Student: The target is the Immunity protein 40 domain-containing protein from Streptococcus.

Target sequence: MNSTYINILDKGINLSEIGIHNYAYSWECIGEILDEIKSSKLIILGGDVYISDDAELILTLDNWYYNLKKSPLDYSQSLDRAREYIYNYIEQNDRDCYFSFVLESF

Starting nanobody sequence: EVQLVESGGRLVRTGGSLRLSCAASGSTSSIITSGWFRQAPGKEREVVALIRFSGGRTVHADFVKGRFTISRDNAKNTVYLQMNSLKPEDTAVYYCAAASVQPMEHYWGQGTQVTVSS

Folding the sequences together gives this model.
């Protein structure tokens, strides 16, 4: 199993300046990102939430995870879990939020 | 490995002030964010304030803006929460937390009780 650290649709902010080997995506484009993950047949194991302040990202301690079942349903169920978490988070927080993903392919 | 120890929680009157401290020990050089969270009985834990170690940027929850201030003393590896104009609805267990990188880990203190009386 391989973790995937790609810049989805070239819309991610590189997190390397805060020591994280991944990308974070704005709440404004999150629908596109999730659609691309779906079409790429990737499993979303979880993700982390960041808040932007003056164009700088702050890692929060808010996150979510998906329990891998090792079944074909993992593609749709992990996507549904992520979509539910992210849109609920956006609805409950009037902030400039960014999301990173822990992705897996078989 | 990081250990977080909170102190300073106690009973105070409405309108009072209180300062919480969170001392970090261990491998603290990998910490990039610290924060204060609170949990009232029967409620979910909620963020109060966050501080980014690089550059010192802070974010406060809207319900505490103007009343609470997070800060850090780098020399003491200590993060503070100055709480002013306390209200009964601020009654909760307050937790210090930190996030590290390489690897990504979350650390939590044991919590300190703050009780605000009428």
């Amino acid at each position: 199993m391989n973790s995937t650290y790609i810049n989805i649709l070239d819309k991610g902010i590189n997190l390397s300046e805060i020591g994280i080997h991944n990308y974070a995506y704005s709440w404004e484009c999150i629908g596109e990102i999730l659609d691309e993950i779906k079409s790429s047949k990737l499993i979303i194991l979880g993700g982390d939430v960041y808040i932007s302040d003056d164009a700088e990202l702050i890692l929060t301690l808010d996150n979510w995870y998906y329990n891998l079942k090792k079944s074909p349903l993992d593609y749709s169920q992990s996507l549904d879990r992520a979509r539910e978490y992210i849109y609920n988070y956006i609805e409950q927080n009037d902030r400039d939020c960014y999301f990173s993903f822990v992705l897996e392919s078989f | 490995e990081v250990q977080l120890v909170e102190s300073g929680g106690r009973l105070v009157r409405t309108g009072g002030s209180l300062r919480l401290s969170c001392a970090a020990s261990g491998s603290t050089s990998s910490i990039i964010t610290s924060g204060w969270f609170r949990q009232a009985p029967g409620k979910e834990r909620e963020v109060v304030a966050l501080i980014r170690f690089s550059g010192g940027r802070t974010v406060h929850a809207d319900f505490v803006k103007g009343r609470f201030t997070i800060s850090r003393d780098n020399a003491k590896n200590t993060v503070y929460l100055q709480m002013n104009s306390l209200k009964p609805e601020d009654t909760a267990v307050y937790y210090c937390a930190a996030a590290s990188v390489q690897p990504m880990e979350h650390y939590w203190g044991q919590g300190t009780q703050v009780t605000v009386s009428s």

Tutor: Every structure and every change in binding discussed here is a computed prediction, not a measurement.

Student: What does p.Thr33Tyr, in the binder's CDR1, do?

Tutor: It is predicted to impair binding. Binder Thr33 rests against target Leu59 and hydrogen-bonds to its backbone. The tyrosine candidate has no reliable pose, but a bulky ring probably cannot put its hydroxyl where threonine does. The starting design remains the parent, the best so far, on which the next edit is made.

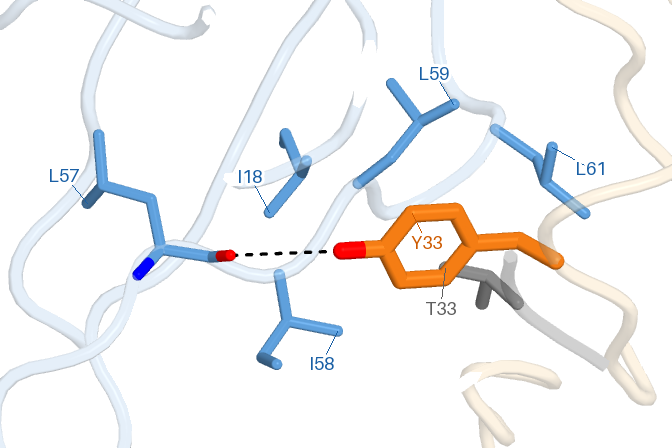
Edit p.Thr33Tyr near target Ile58, Leu59 and Leu61, with the old side chain gray, the new one orange and target residues blue. Each close-up shows one of several predicted models, with close polar atoms joined by dashes; the description keeps to bonds found in a majority of the models.

Student: What about p.Thr33His together with p.Arg52Thr in CDR2?

Tutor: That candidate underperforms badly in silico. Besides Thr33, it replaces binder Arg52, which forms a salt bridge with target Glu56, hydrogen-bonds to the Leu57 backbone and lies against Ile18 and Ile58. The new contacts are uncertain, and the loss cannot be divided between the edits.

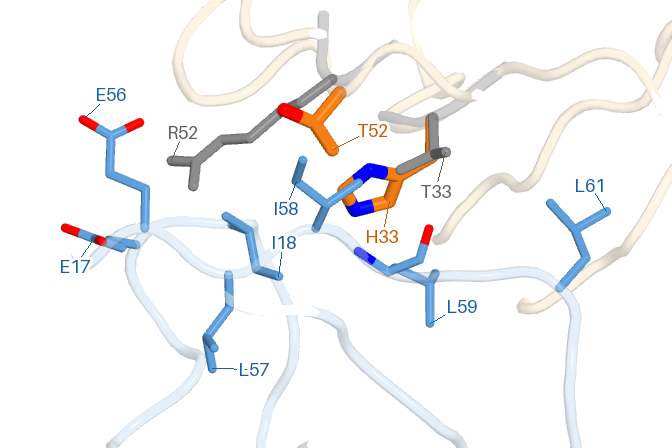
Edits p.Thr33His and p.Arg52Thr laid onto the parent's pose, near target Glu56, Leu57 and Leu59.

Student: And p.Arg52Phe alone?

Tutor: It is computed to be unfavorable, so the parent stays. No dependable pose emerges. Phenylalanine might suit the target's isoleucines, but its side chain offers neither a charge for Glu56 nor a donor for the Leu57 backbone, which may explain the loss.

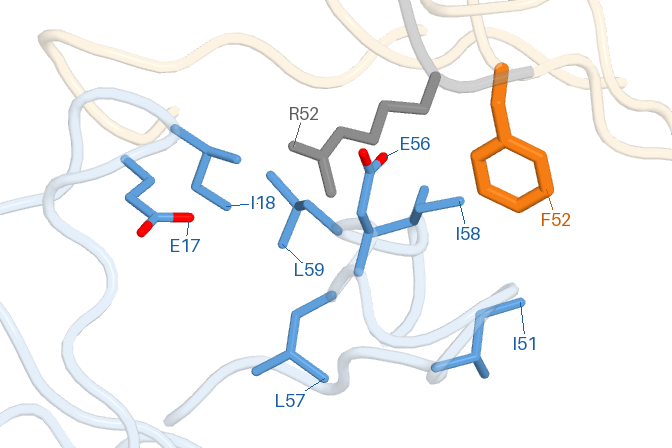
Edit p.Arg52Phe near target Ile18, Glu56, Leu57 and Ile58.

Student: How does p.Arg52Glu fare with p.Ala97Gly in CDR3?

Tutor: The pair is predicted to improve binding, and both edits enter the parent. Binder Glu52 still touches target Ile58 but loses arginine's contacts with Ile18, Glu56 and Leu57. Binder residue 97 only grazes target Leu61 before and after, while binder Gln102 gains a hydrogen bond to the backbone of target Gly19. This candidate alone cannot tell us which edit helps.

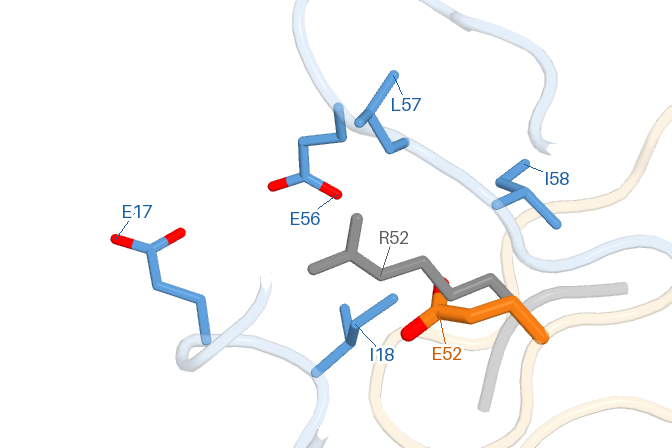
Edit p.Arg52Glu near target Glu56, Leu57 and Ile58.

Student: What happens with p.Gly97Leu?

Tutor: Predicted binding is severely impaired, and glycine stays. Binder Gly97 hardly reaches target Leu61, and the leucine candidate cannot be placed reliably. A position with little target contact may still have no room for a large side chain.

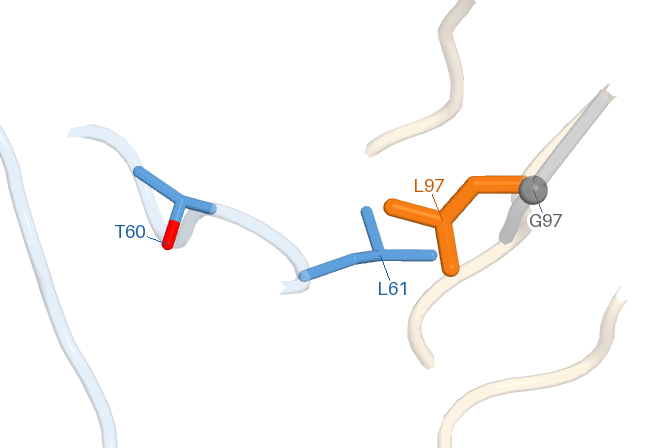
Edit p.Gly97Leu laid onto the parent's pose, near target Thr60 and Leu61.

Student: Further along CDR3, what about p.His106Asp?

Tutor: It is computed to be strongly unfavorable and is dropped. In the parent, His106 sits against target Leu61 and Asn63 and hydrogen-bonds to the latter. Aspartate's contacts are uncertain, but it removes the ring and may be repelled by nearby target Asp48.

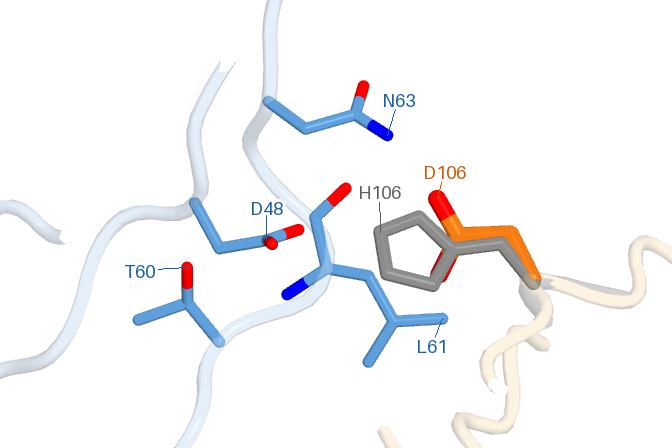
Edit p.His106Asp laid onto the parent's pose, near target Asp48, Leu61 and Asn63.

Student: And next door, p.Tyr107Trp?

Tutor: This candidate underperforms by a wide margin in silico, so tyrosine stays. Binder Tyr107 only brushes target Leu61, and the tryptophan version has no trustworthy pose. The contacts do not explain the loss.

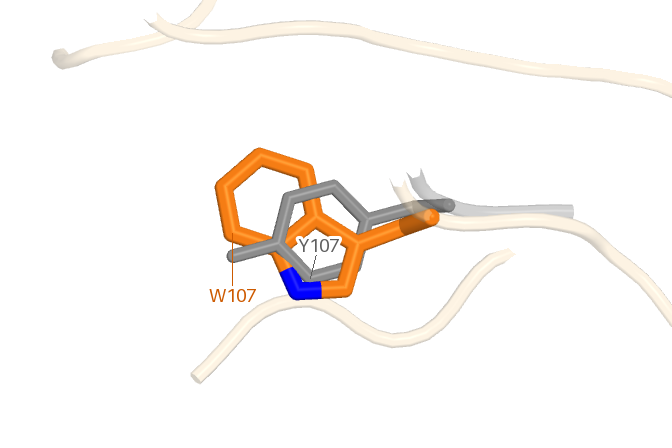
Edit p.Tyr107Trp, with no target residue close enough to be drawn.

Student: What does p.Glu52Arg do?

Tutor: It outperforms the parent in silico and is carried forward. Where glutamate only leans on target Ile58, arginine also restores the salt bridge to Glu56 and the hydrogen bond to the Leu57 backbone. A long, positive side chain seems to suit this acidic strand. The new parent differs from the start only by p.Ala97Gly, so that edit is favorable in its own right, though its contacts do not show why.

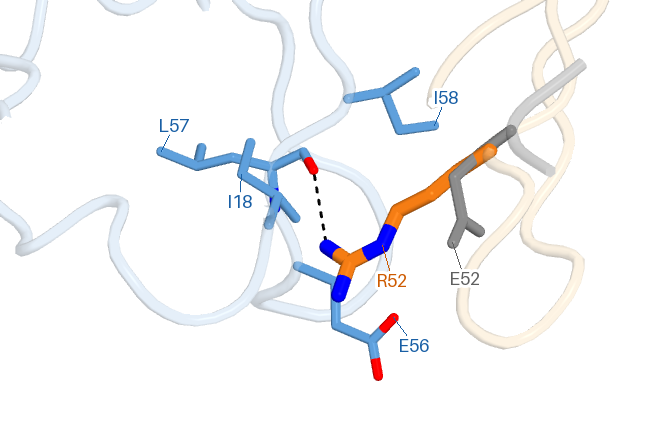
Edit p.Glu52Arg near target Ile18, Glu56, Leu57 and Ile58.

Student: How does p.Gly97Leu fare on this parent?

Tutor: Again it is predicted to impair binding greatly. Glycine's marginal contact with target Leu61 gives way to an uncertain pose. Leucine loses with either glutamate or arginine at binder position 52, which suggests a problem local to position 97.

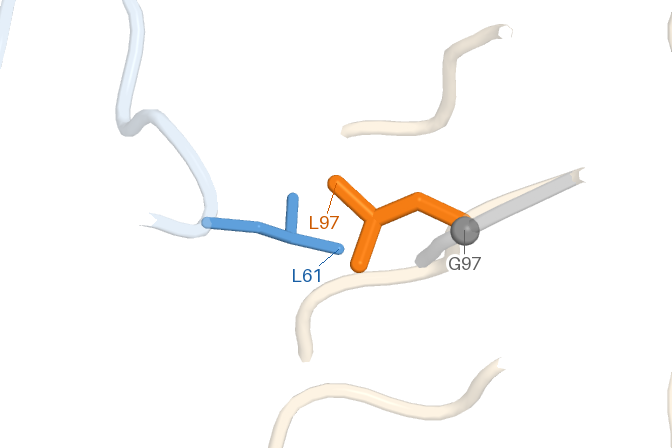
Edit p.Gly97Leu laid onto the parent's pose, near target Leu61.

Student: What about p.Leu50Asp in CDR2?

Tutor: It is computed to be highly unfavorable, and leucine is kept. Binder Leu50 nestles against target Ile58 and Thr60. Aspartate cannot be placed with confidence, but burying a charge where a hydrophobic side chain fits is likely to be costly.

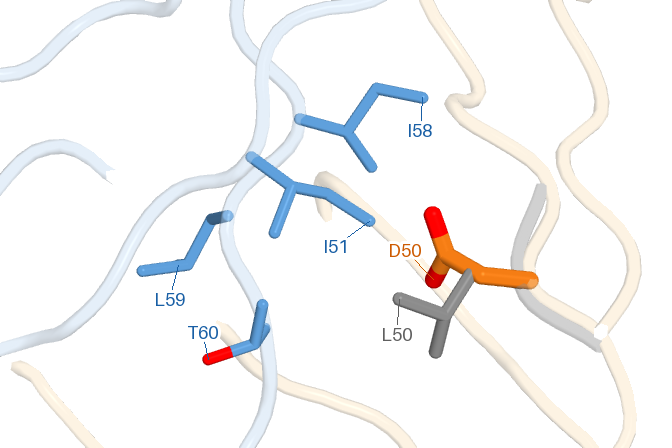
Edit p.Leu50Asp laid onto the parent's pose, near target Ile58 and Thr60.

Student: And p.Gly97Asn?

Tutor: That candidate underperforms heavily in silico and is set aside. It has no reliable pose to compare with glycine's faint contact with target Leu61. Since polar asparagine and nonpolar leucine both lose, and glycine beats alanine, size or backbone freedom probably matters more here than polarity.

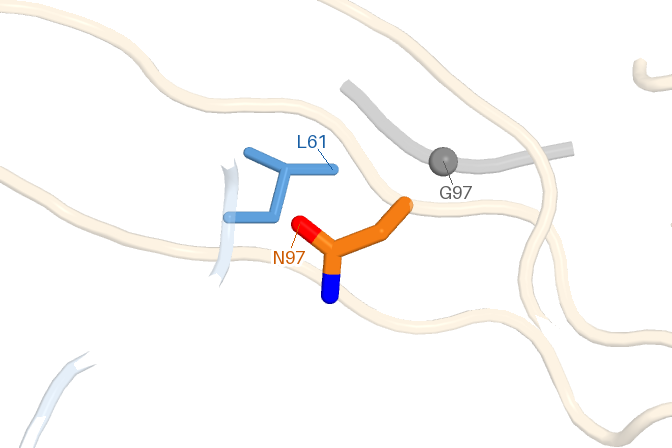
Edit p.Gly97Asn near target Leu61.

Student: What comes of combining p.Thr33Gln and p.His106Ser?

Tutor: Together they are predicted to impair binding sharply, and neither is kept. In this parent, Thr33 hydrogen-bonds to the backbone of target Leu59, while binder His106 does the same at target Leu61 and also touches Asn63. Glutamine may be too long and serine too short to keep those bonds, but the pose is uncertain and neither edit is isolated.

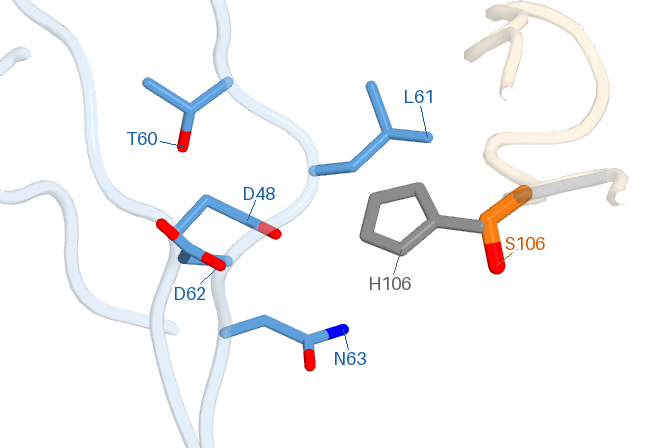
Edit p.His106Ser laid onto the parent's pose, near target Asp48, Leu61 and Asn63.

Student: And p.Thr33Tyr with p.Arg57Asn in CDR2?

Tutor: The combination is computed to be very unfavorable, leaving the parent unchanged. Binder Arg57 forms salt bridges with target Asp53, Asp54 and Glu56, which neutral asparagine cannot do, and threonine's bond to target Leu59 is also at stake. There is no dependable pose, and because p.Thr33Tyr already loses alone on the starting design, the share due to p.Arg57Asn is unclear.

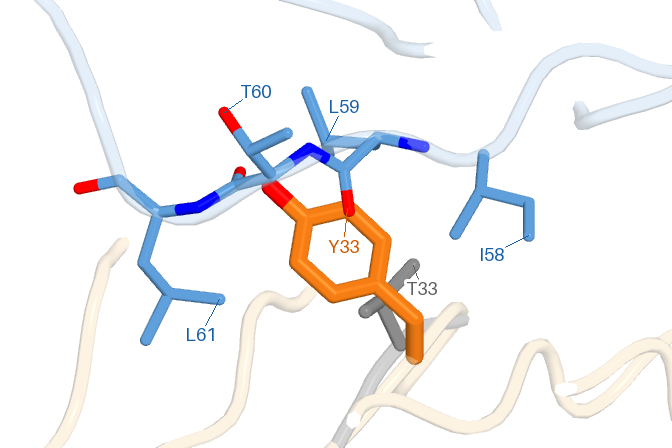
Edit p.Thr33Tyr laid onto the parent's pose, near target Ile58, Leu59 and Thr60.

Student: What does p.His106Arg do?

Tutor: It is predicted to improve binding and joins the parent. Like histidine, arginine lies against target Leu61 and hydrogen-bonds to its backbone. It gives up the contact with target Asn63 but adds a salt bridge to Asp48 and a hydrogen bond to the Thr60 backbone. Elsewhere, the backbone of binder His60 gains a hydrogen bond to target Arg95. Reaching Asp48 with a positive charge is a plausible cause, and it fits aspartate's poor showing here.

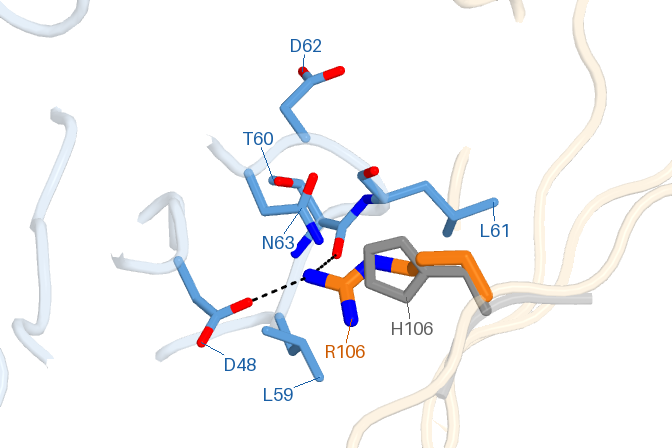
Edit p.His106Arg near target Asp48, Thr60, Leu61 and Asn63.

Student: How about p.Ala98Ile in CDR3?

Tutor: It underperforms in silico, so alanine stays. Either residue only skims target Leu61. Binder Ile32 shifts from target Ile18 to Ile20, and binder Arg106 picks up a contact with target Asn63, but these changes do not clearly account for the loss.

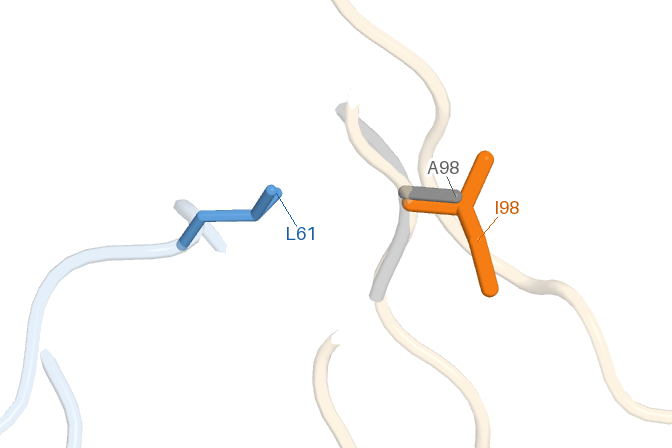
Edit p.Ala98Ile near target Leu61.

Student: And its neighbor, p.Ala99Gly?

Tutor: That edit is computed to be favorable and is carried forward. Binder Ala99 presses on target Leu59 and Leu61, which glycine scarcely reaches. Meanwhile binder Ile32, Thr33 and Arg52 gain contacts with target Ile20, Leu61 and Ile18, respectively. Binder Met104 leaves target Ile20 and Leu59, and binder Arg106 loses its bond to the target's Thr60 backbone. Removing the methyl group may let the loops settle differently, though no single contact explains the gain.

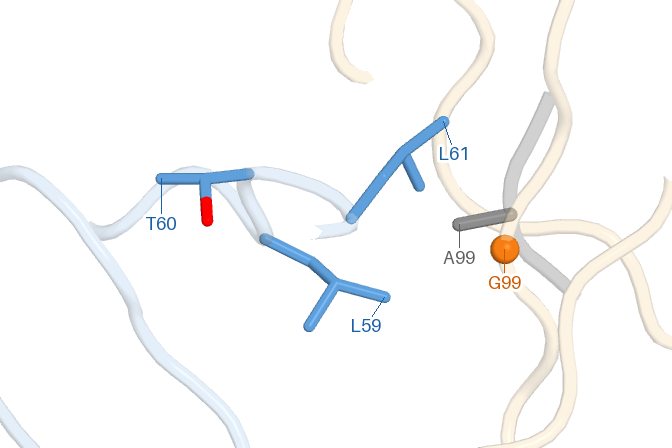
Edit p.Ala99Gly near target Leu59, Thr60 and Leu61.

Student: What about p.Val101Thr, also in CDR3?

Tutor: Predicted binding is essentially unchanged, and the parent keeps valine. Both side chains rest on target Gly19 and Ile20, probably because their shapes are similar. Binder Arg106 gains hydrogen bonds to the target backbone at Thr60 and Asp62, and binder Trp108 meets target Leu61. In exchange, binder Thr33 loses target Leu61, and binder Leu50 and Val59 lose target Ile58. These changes may cancel out.

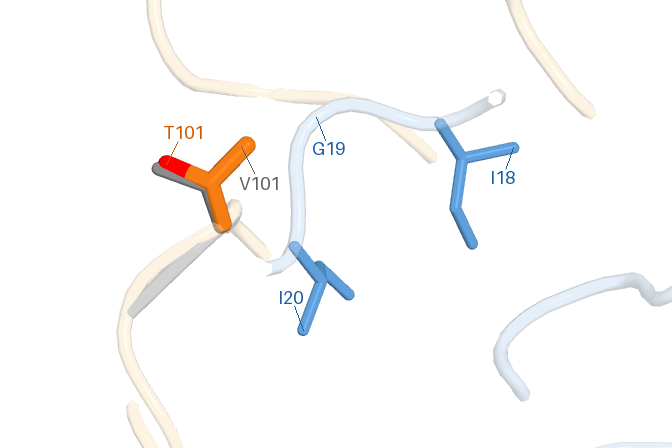
Edit p.Val101Thr near target Ile18, Gly19 and Ile20.

Student: Which design comes out best overall?

Tutor: The one carrying p.Ala97Gly, p.Ala99Gly and p.His106Arg. It far outperforms the start in silico, and its interface is predicted with confidence.

Final sequence: EVQLVESGGRLVRTGGSLRLSCAASGSTSSIITSGWFRQAPGKEREVVALIRFSGGRTVHADFVKGRFTISRDNAKNTVYLQMNSLKPEDTAVYYCGAGSVQPMERYWGQGTQVTVSS

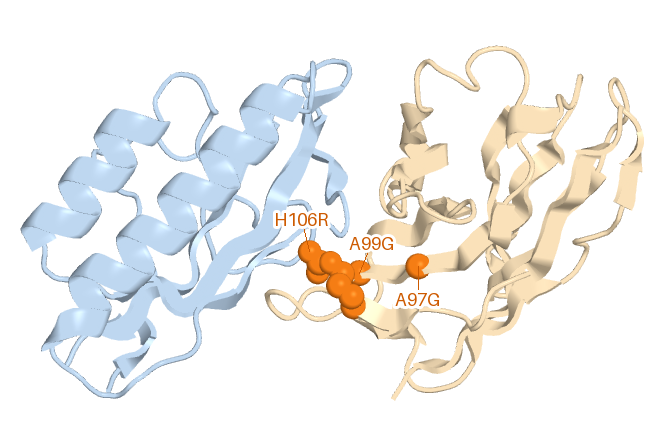
The whole final complex, with the target pale blue, the binder pale orange and the side chains that differ from the start as orange spheres.

Student: So what does this target want from a binder?

Tutor: The predictions favor covering the target's stretch from Leu57 to Leu61 with hydrophobic contacts while hydrogen-bonding to its backbone. On the binder, small, polar Thr33 supplies such a bond, and Ile32, Phe37, Leu50 and Val59 supply nonpolar surface. In the final model, binder Met104 also lies against target Gly46, Gly47, Asn63, Tyr65 and Val102, though no edit tests it.

Around that core, they favor long, positive side chains facing the target's acids: binder Arg52 toward Glu17 and Glu56, Arg106 toward Asp48 and, on less direct evidence, Arg57 toward Asp53, Asp54 and Glu56. In CDR3 they prefer glycine at 97 and 99 and accept valine or threonine at 101.

They disfavor aspartate at binder positions 50 and 106, tyrosine at 33, phenylalanine or glutamate at 52, and added bulk at 97, 98 and 107, even though those last positions hardly touch the target.